The binder covers a patch of the FAS1-like dehydratase domain-containing protein from Propionibacteriaceae where an exposed β-strand runs beside short helices and loops. The strand offers backbone hydrogen bonds, and the neighbouring surface mixes nonpolar side chains with polar and charged ones.

The target sequence, which may be one domain of the protein: MPISSEHVGRSYPPSAPYQVTAGKIAEFAAALGEDVAAHPDQAPPTFGVLLAGWQALFDDAELGLSLRRTMHTEQKFSYRRPLRAGDEVVATTTIAGVRVRGQVDMITVESSLDSTQGEHLGTVTASLFHTRPAPEALSDREDADE

The starting design, a minibinder of 65 residues: QDFRLTGYPDPDTRDIIVEVTGPKLSRDDAEQAFLVAARLANRLKERAAEDGSWDDREAIIRFRD

Predicted complex (target, then binder):
Amino acid sequence: MPISSEHVGRSYPPSAPYQVTAGKIAEFAAALGEDVAAHPDQAPPTFGVLLAGWQALFDDAELGLSLRRTMHTEQKFSYRRPLRAGDEVVATTTIAGVRVRGQVDMITVESSLDSTQGEHLGTVTASLFHTRPAPEALSDREDADE
Amino acid sequence: QDFRLTGYPDPDTRDIIVEVTGPKLSRDDAEQAFLVAARLANRLKERAAEDGSWDDREAIIRFRD
Repeated sequence: MPISSEHVGRSYPPSAPYQVTAGKIAEFAAALGEDVAAHPDQAPPTFGVLLAGWQALFDDAELGLSLRRTMHTEQKFSYRRPLRAGDEVVATTTIAGVRVRGQVDMITVESSLDSTQGEHLGTVTASLFHTRPAPEALSDREDADE
Repeated sequence: QDFRLTGYPDPDTRDIIVEVTGPKLSRDDAEQAFLVAARLANRLKERAAEDGSWDDREAIIRFRD
């Protein structure tokens, strides 16, 4: 069952709580080649990539997706406030959009970020292009010269 | 693998956009491009606040051929 617009609205179980700490913020900054700036307890906007839950779609066998055929074409970050050291964050991931164009599936995946205290923190959104494998039966018949 | 970064505010929404432009990258090169793009996005977002406060505009990293 390949992914299609019928899967829009499918939601996955909330993640285990992710503990935001000053240590993880510093690690992320170091990976980017940055110093921890004036706000060592405040995660930079792109920190939310660590919380994005779009990989859950690849564990969903019903969708027929393959990581090898997938390009991460866009990553969007929208926050009500910055994530801070001390936050315990749960991500709830939903298929927000699917458009099929030829052999390409254009997939929008939203992960809603909520604290374990009930505060909505924001949303991180991934856009993926998944390329389907070539249709084997049609290719064989149409390319045969006999 | 060569790529370019272009950072700009969206003229309509004022969201902070960082585009990564270049030929199709291997997965490892795409991860490196993402890290460089994330650094630029963070710096542009910080500059947009202008007074050190949190700016609620979205940040977007976008890959293009």

The binder's third strand pairs with target T73, Q75 and F77, while its first helix lies across target L32, P45, T46 and V49. All structures here are modelled and all effects on binding are predicted from them, not measured. Each step alters the reference, meaning the best design so far, which is initially the starting design.

## Step 1: A38E+R62L

Binder A38, in the helix, rests against target L32 and T46; binder R62, in the strand, forms a salt bridge with target E74. Predicted affinity falls steeply, and the variant has no reliable placement on the target. Burying a charge where a methyl group sat is a likely cause, although the two changes are not separated.

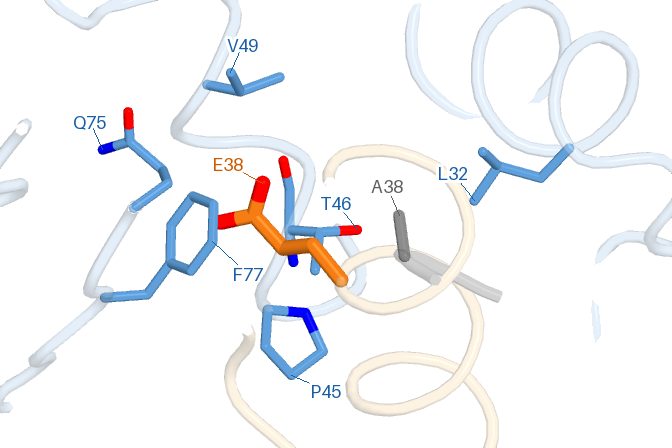
A38E overlaid on the reference pose near target L32, T46, V49 and F77, with the old side chain gray, the new one orange and target residues blue. These views use one predicted model apiece and draw its polar contacts as dashes; the text goes by what most predictions agree on, which may be fewer bonds.

## Step 2: L35F+R39M

In the binder's helix, L35 touches target L32, while R39 lies against target E34 and hydrogen-bonds to the backbone of L32 and G33. The pair brings a large decrease in predicted affinity and leaves the binding mode uncertain. Methionine cannot replace arginine's hydrogen bonds, and phenylalanine may crowd its site; either could be responsible.

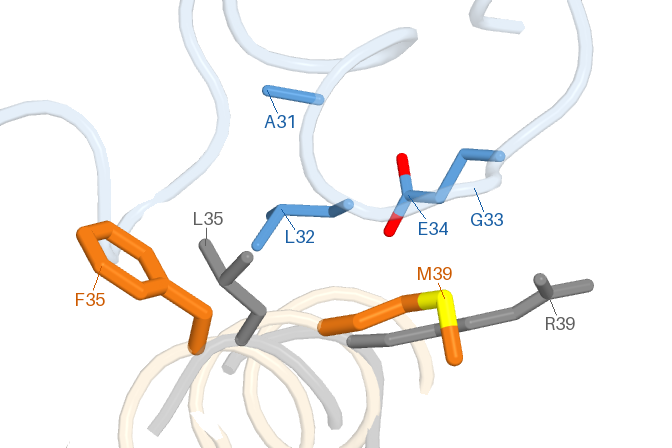
L35F and R39M beside target A31, L32, G33 and E34.

## Step 3: N42K

From the helix, binder N42 contacts target P44, P45 and T46, hydrogen-bonding to both the backbone and side chain of T46. With lysine, predicted affinity falls sharply and no dependable complex emerges. The short amide, which both donates and accepts hydrogen bonds, probably fits in a way that a long, charged donor cannot.

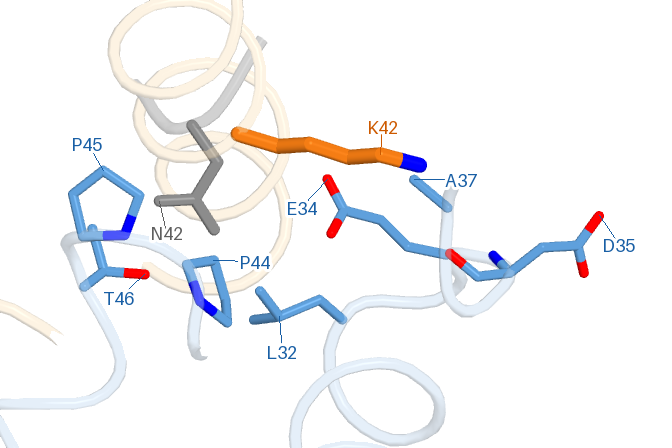
N42K superimposed on the reference pose near target E34, P44, P45 and T46.

## Step 4: W54D

W54 reaches from a binder loop to target P45, Y79, R81 and P82. Predicted affinity decreases greatly. The aspartate makes no consistent contact with the target, suggesting that this patch needs a broad ring surface that a small carboxylate cannot supply.

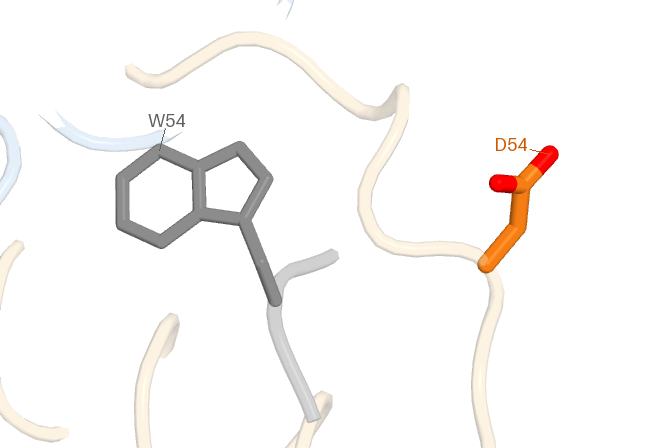
W54D, with the earlier binder laid onto the new pose and no target residues drawn.

## Step 5: G52Y+I60Y

Binder G52 sits in a loop without lasting target contact, and I60, in the strand, lies against target E74 and K76. Predicted affinity falls far below that of the reference. No trustworthy contacts are available to explain why, but lost glycine flexibility and added bulk on the strand are both plausible.

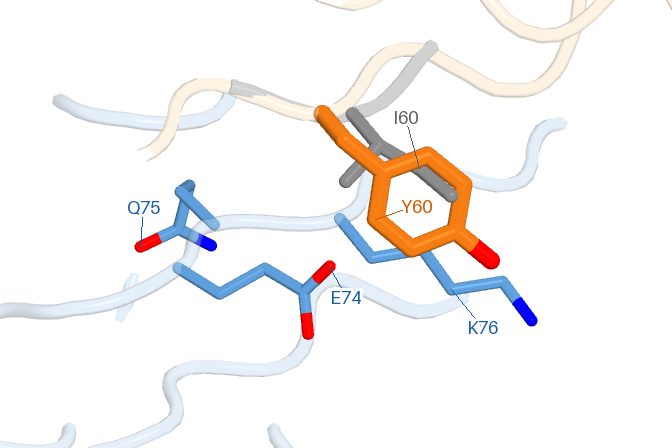
I60Y beside target E74, Q75 and K76.

## Step 6: I61Y

Binder I61 pairs through its backbone with target Q75. Tyrosine causes a steep decrease in predicted affinity, and the binder's position becomes uncertain. Since tyrosine has the same backbone groups, the difficulty presumably lies in accommodating its large ring.

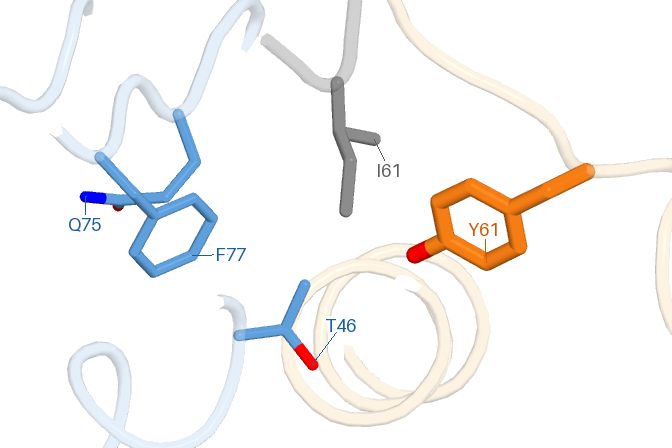
I61Y overlaid on the reference pose, with target T46, Q75 and F77.

## Step 7: I61H

The same binder isoleucine, backbone partner of target Q75, now becomes histidine. Predicted affinity again falls heavily, with no convincing bound arrangement. A smaller, polar ring also fares poorly, which suggests that shape or nonpolar character matters here as well as size.

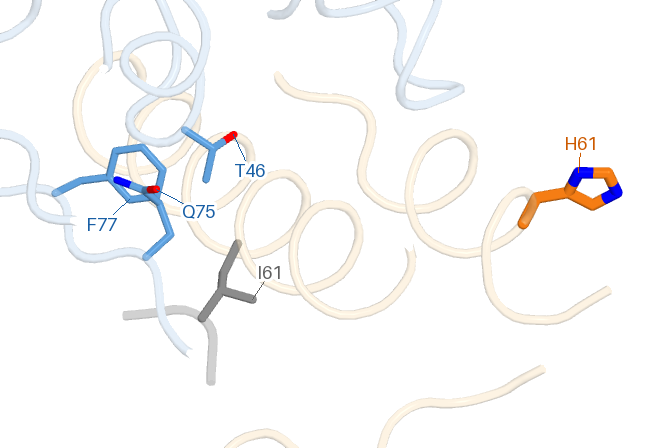
I61H overlaid on the reference pose, with target T46, Q75 and F77.

## Step 8: F63I

Near the end of the binder's strand, F63 touches target T73 and shares a backbone hydrogen bond with it. There is a large fall in predicted affinity, and the variant cannot be placed reliably. Isoleucine suits strands, so the missing aromatic surface is the likelier problem.

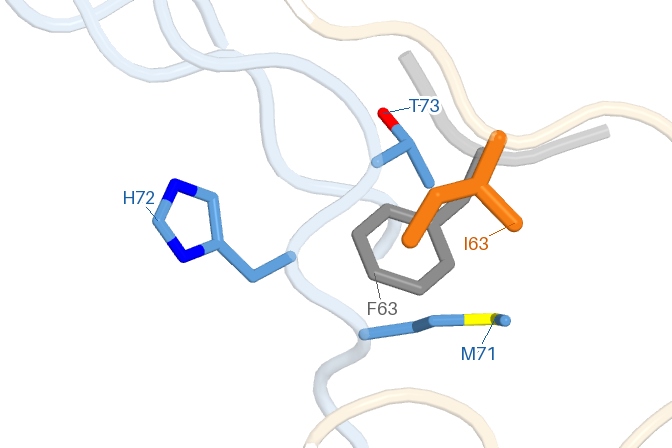
F63I near target M71, H72 and T73.

## Step 9: F63L

Leucine, branched farther from the backbone than isoleucine, replaces the binder ring that rests on target T73. Predicted affinity decreases sharply here too, leaving the interface unresolved. Together, the two variants imply that hydrophobicity is insufficient without the ring's size or flatness.

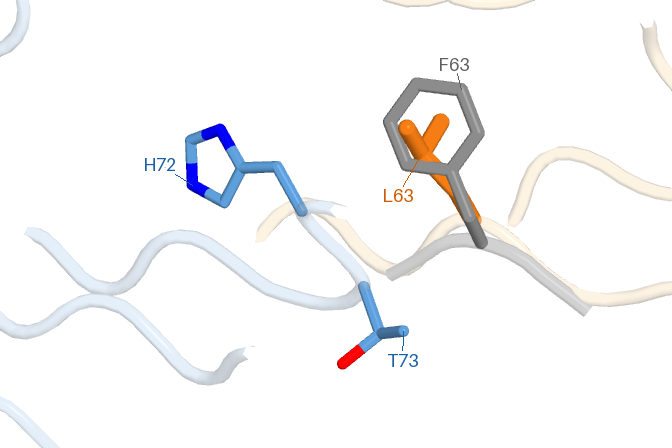
F63L near target H72 and T73.

## Step 10: K45E

K45, in the binder's helix, leans on target P45. When its charge is reversed, predicted affinity falls a long way and no well-defined complex results. The proline contact alone does not explain this; altered electrostatics within the binder or across the interface may contribute.

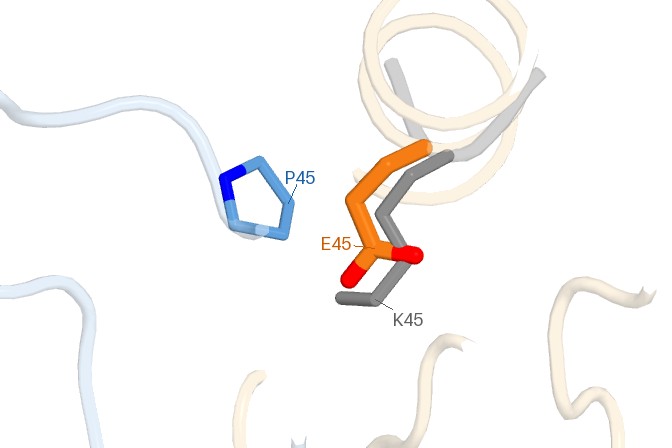
K45E beside target P45.

## Step 11: F34M

Binder F34 extends from the helix to target V49 and Q75. The change produces a large decrease in predicted affinity, and the new contacts cannot be assigned. A rigid ring may fill the space between the target's helix and strand better than a flexible chain does.

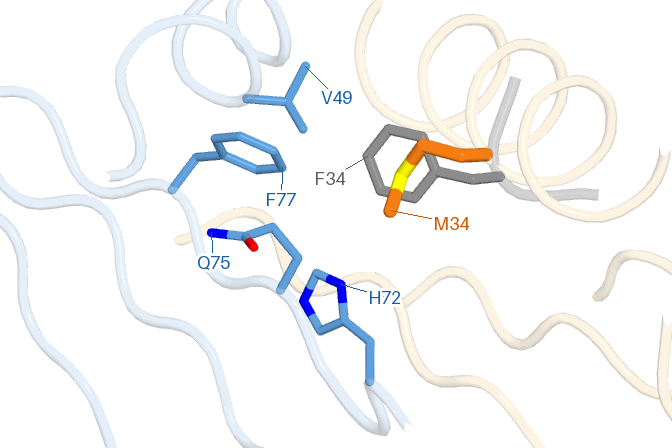
F34M among target V49, H72, Q75 and F77.

## Step 12: A38S+I61L

Binder A38 meets target L32 and T46, and binder I61 pairs with target Q75. Predicted affinity falls steeply, without a credible docking arrangement. Serine may bury an unsatisfied hydroxyl, and leucine gives up the β-branching that favors strands, but their shares of the loss are unknown. The starting design remains the reference.

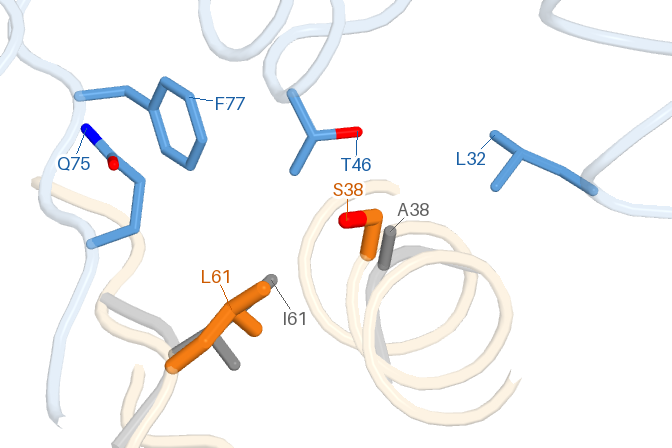
A38S and I61L with target L32, T46, Q75 and F77.

## Step 13: A59I

In the binder's strand, A59 touches target F77 and hydrogen-bonds to its backbone. Predicted affinity rises, and A59I is carried forward in the new reference. Isoleucine keeps both interactions and also reaches target P45; elsewhere, binder R39 gains packing against target L32. The larger, β-branched side chain probably fills spare nonpolar space while supporting the strand.

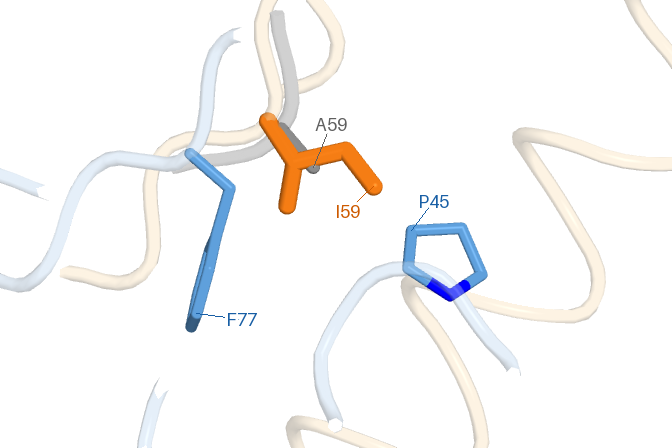
A59I with target P45 and F77.

## Step 14: W54F+R62Y

In this reference, binder W54 contacts target Y79, R81 and P82 and hydrogen-bonds to the backbone of R80. Binder R62 has its salt bridge with target E74. Predicted affinity increases, so both changes join A59I in the reference.

F54 lies against target Y79, R80, R81 and P82, and Y62 rests on target E74. Binder F34 trades target Q75 for F77, binder L35 and F63 gain target A31 and H72 respectively, and binder E58 stops packing against target K76. Better overall packing may outweigh the lost hydrogen bond and salt bridge, though neither change can be credited alone.

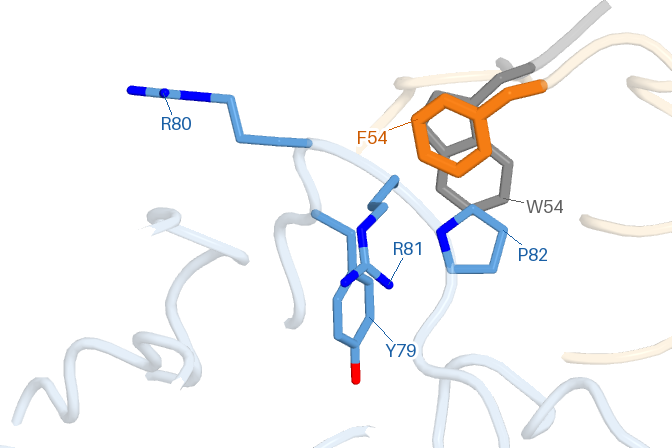
W54F beside target Y79, R80, R81 and P82.

## Step 15: A38L+E50A

Binder A38 now touches target T46, while E50, in a binder loop, has no regular target partner. Predicted affinity decreases, and the reference stands. L38 reaches target L32, T46 and F77, and A50 makes no lasting contact.

Binder F34 shifts from target F77 to H72 and Q75, and binder R39 gains a hydrogen bond to the target L32 backbone. Binder L35 and N42, however, lose target A31 and P44 respectively. Leucine may gain its contacts by displacing its neighbours, although an effect of E50A cannot be excluded.

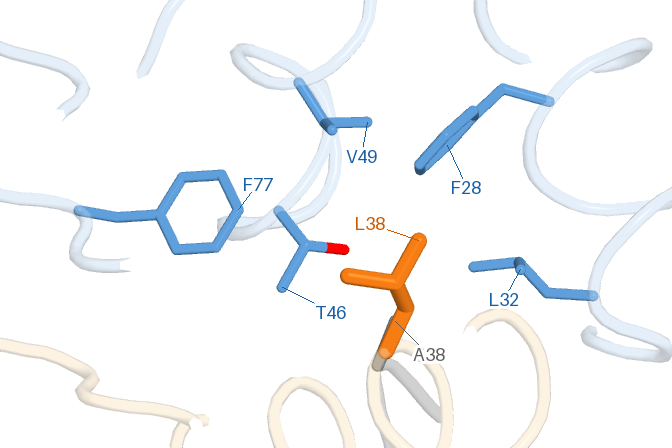
A38L among target F28, L32, T46, V49 and F77.

## Step 16: F3W+E46R

Binder F3, in a loop, has no persistent target contact, and E46, in the helix, only grazes target H39. Predicted affinity falls, and neither change is kept. W3 stays out of steady contact, whereas R46 forms a salt bridge with target E34, to which binder N42 now also hydrogen-bonds. Binder F34, L35 and N42 lose target F77, A31 and P44 respectively. The new polar links may draw the helix away from its packing, or W3 may disturb the binder itself.

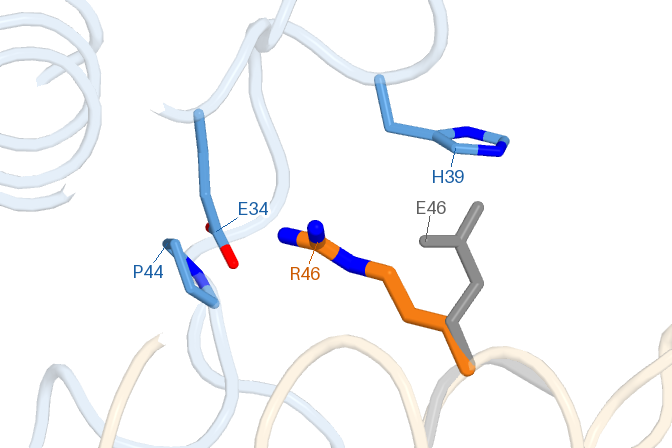
E46R near target E34, H39 and P44.

## The resulting design

The best design carries W54F+A59I+R62Y. Its predicted affinity is far above that of the start, and its interface is modelled with confidence.

Its sequence: QDFRLTGYPDPDTRDIIVEVTGPKLSRDDAEQAFLVAARLANRLKERAAEDGSFDDREIIIYFRD

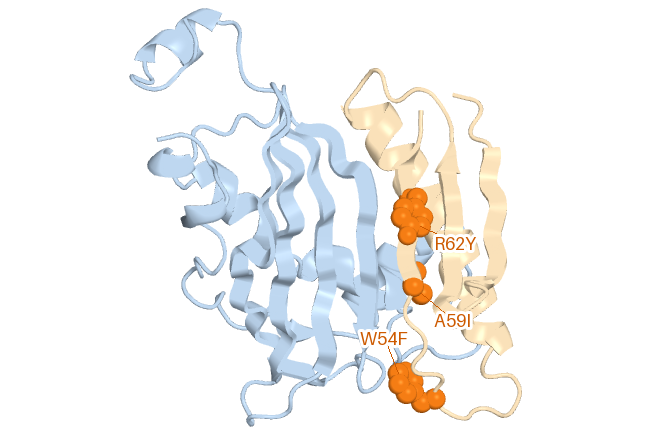
The whole final complex, with the target pale blue, the binder pale orange and the side chains that differ from the start as orange spheres.

## What the target asks of a binder

The predictions favor a binder strand paired with target T73, Q75 and F77, carrying isoleucine at positions 59 and 61 and phenylalanine at 63. They also favor a ring at binder position 54 against target Y79 to P82. Phenylalanine serves there in combination with tyrosine at 62, which makes the salt bridge to target E74 appear dispensable.

On the binder's helix, the preferred pattern is aromatic F34, aliphatic L35 and small A38 against the largely nonpolar surface, with the N42 amide bonded to target T46. Binder K45 lies on target P45, and in the final model binder R39 and R43 form salt bridges with target E34. The evidence for positions 35, 38 and 39 comes only from paired changes, and R43 is untested.

The predictions disfavor acidic residues at binder positions 45 and 54, lysine at 42, polar rings at 61, and removal of the rings at 34 and 63. Added contacts seem to help when they fill available space, and not when they cost the helix its existing packing.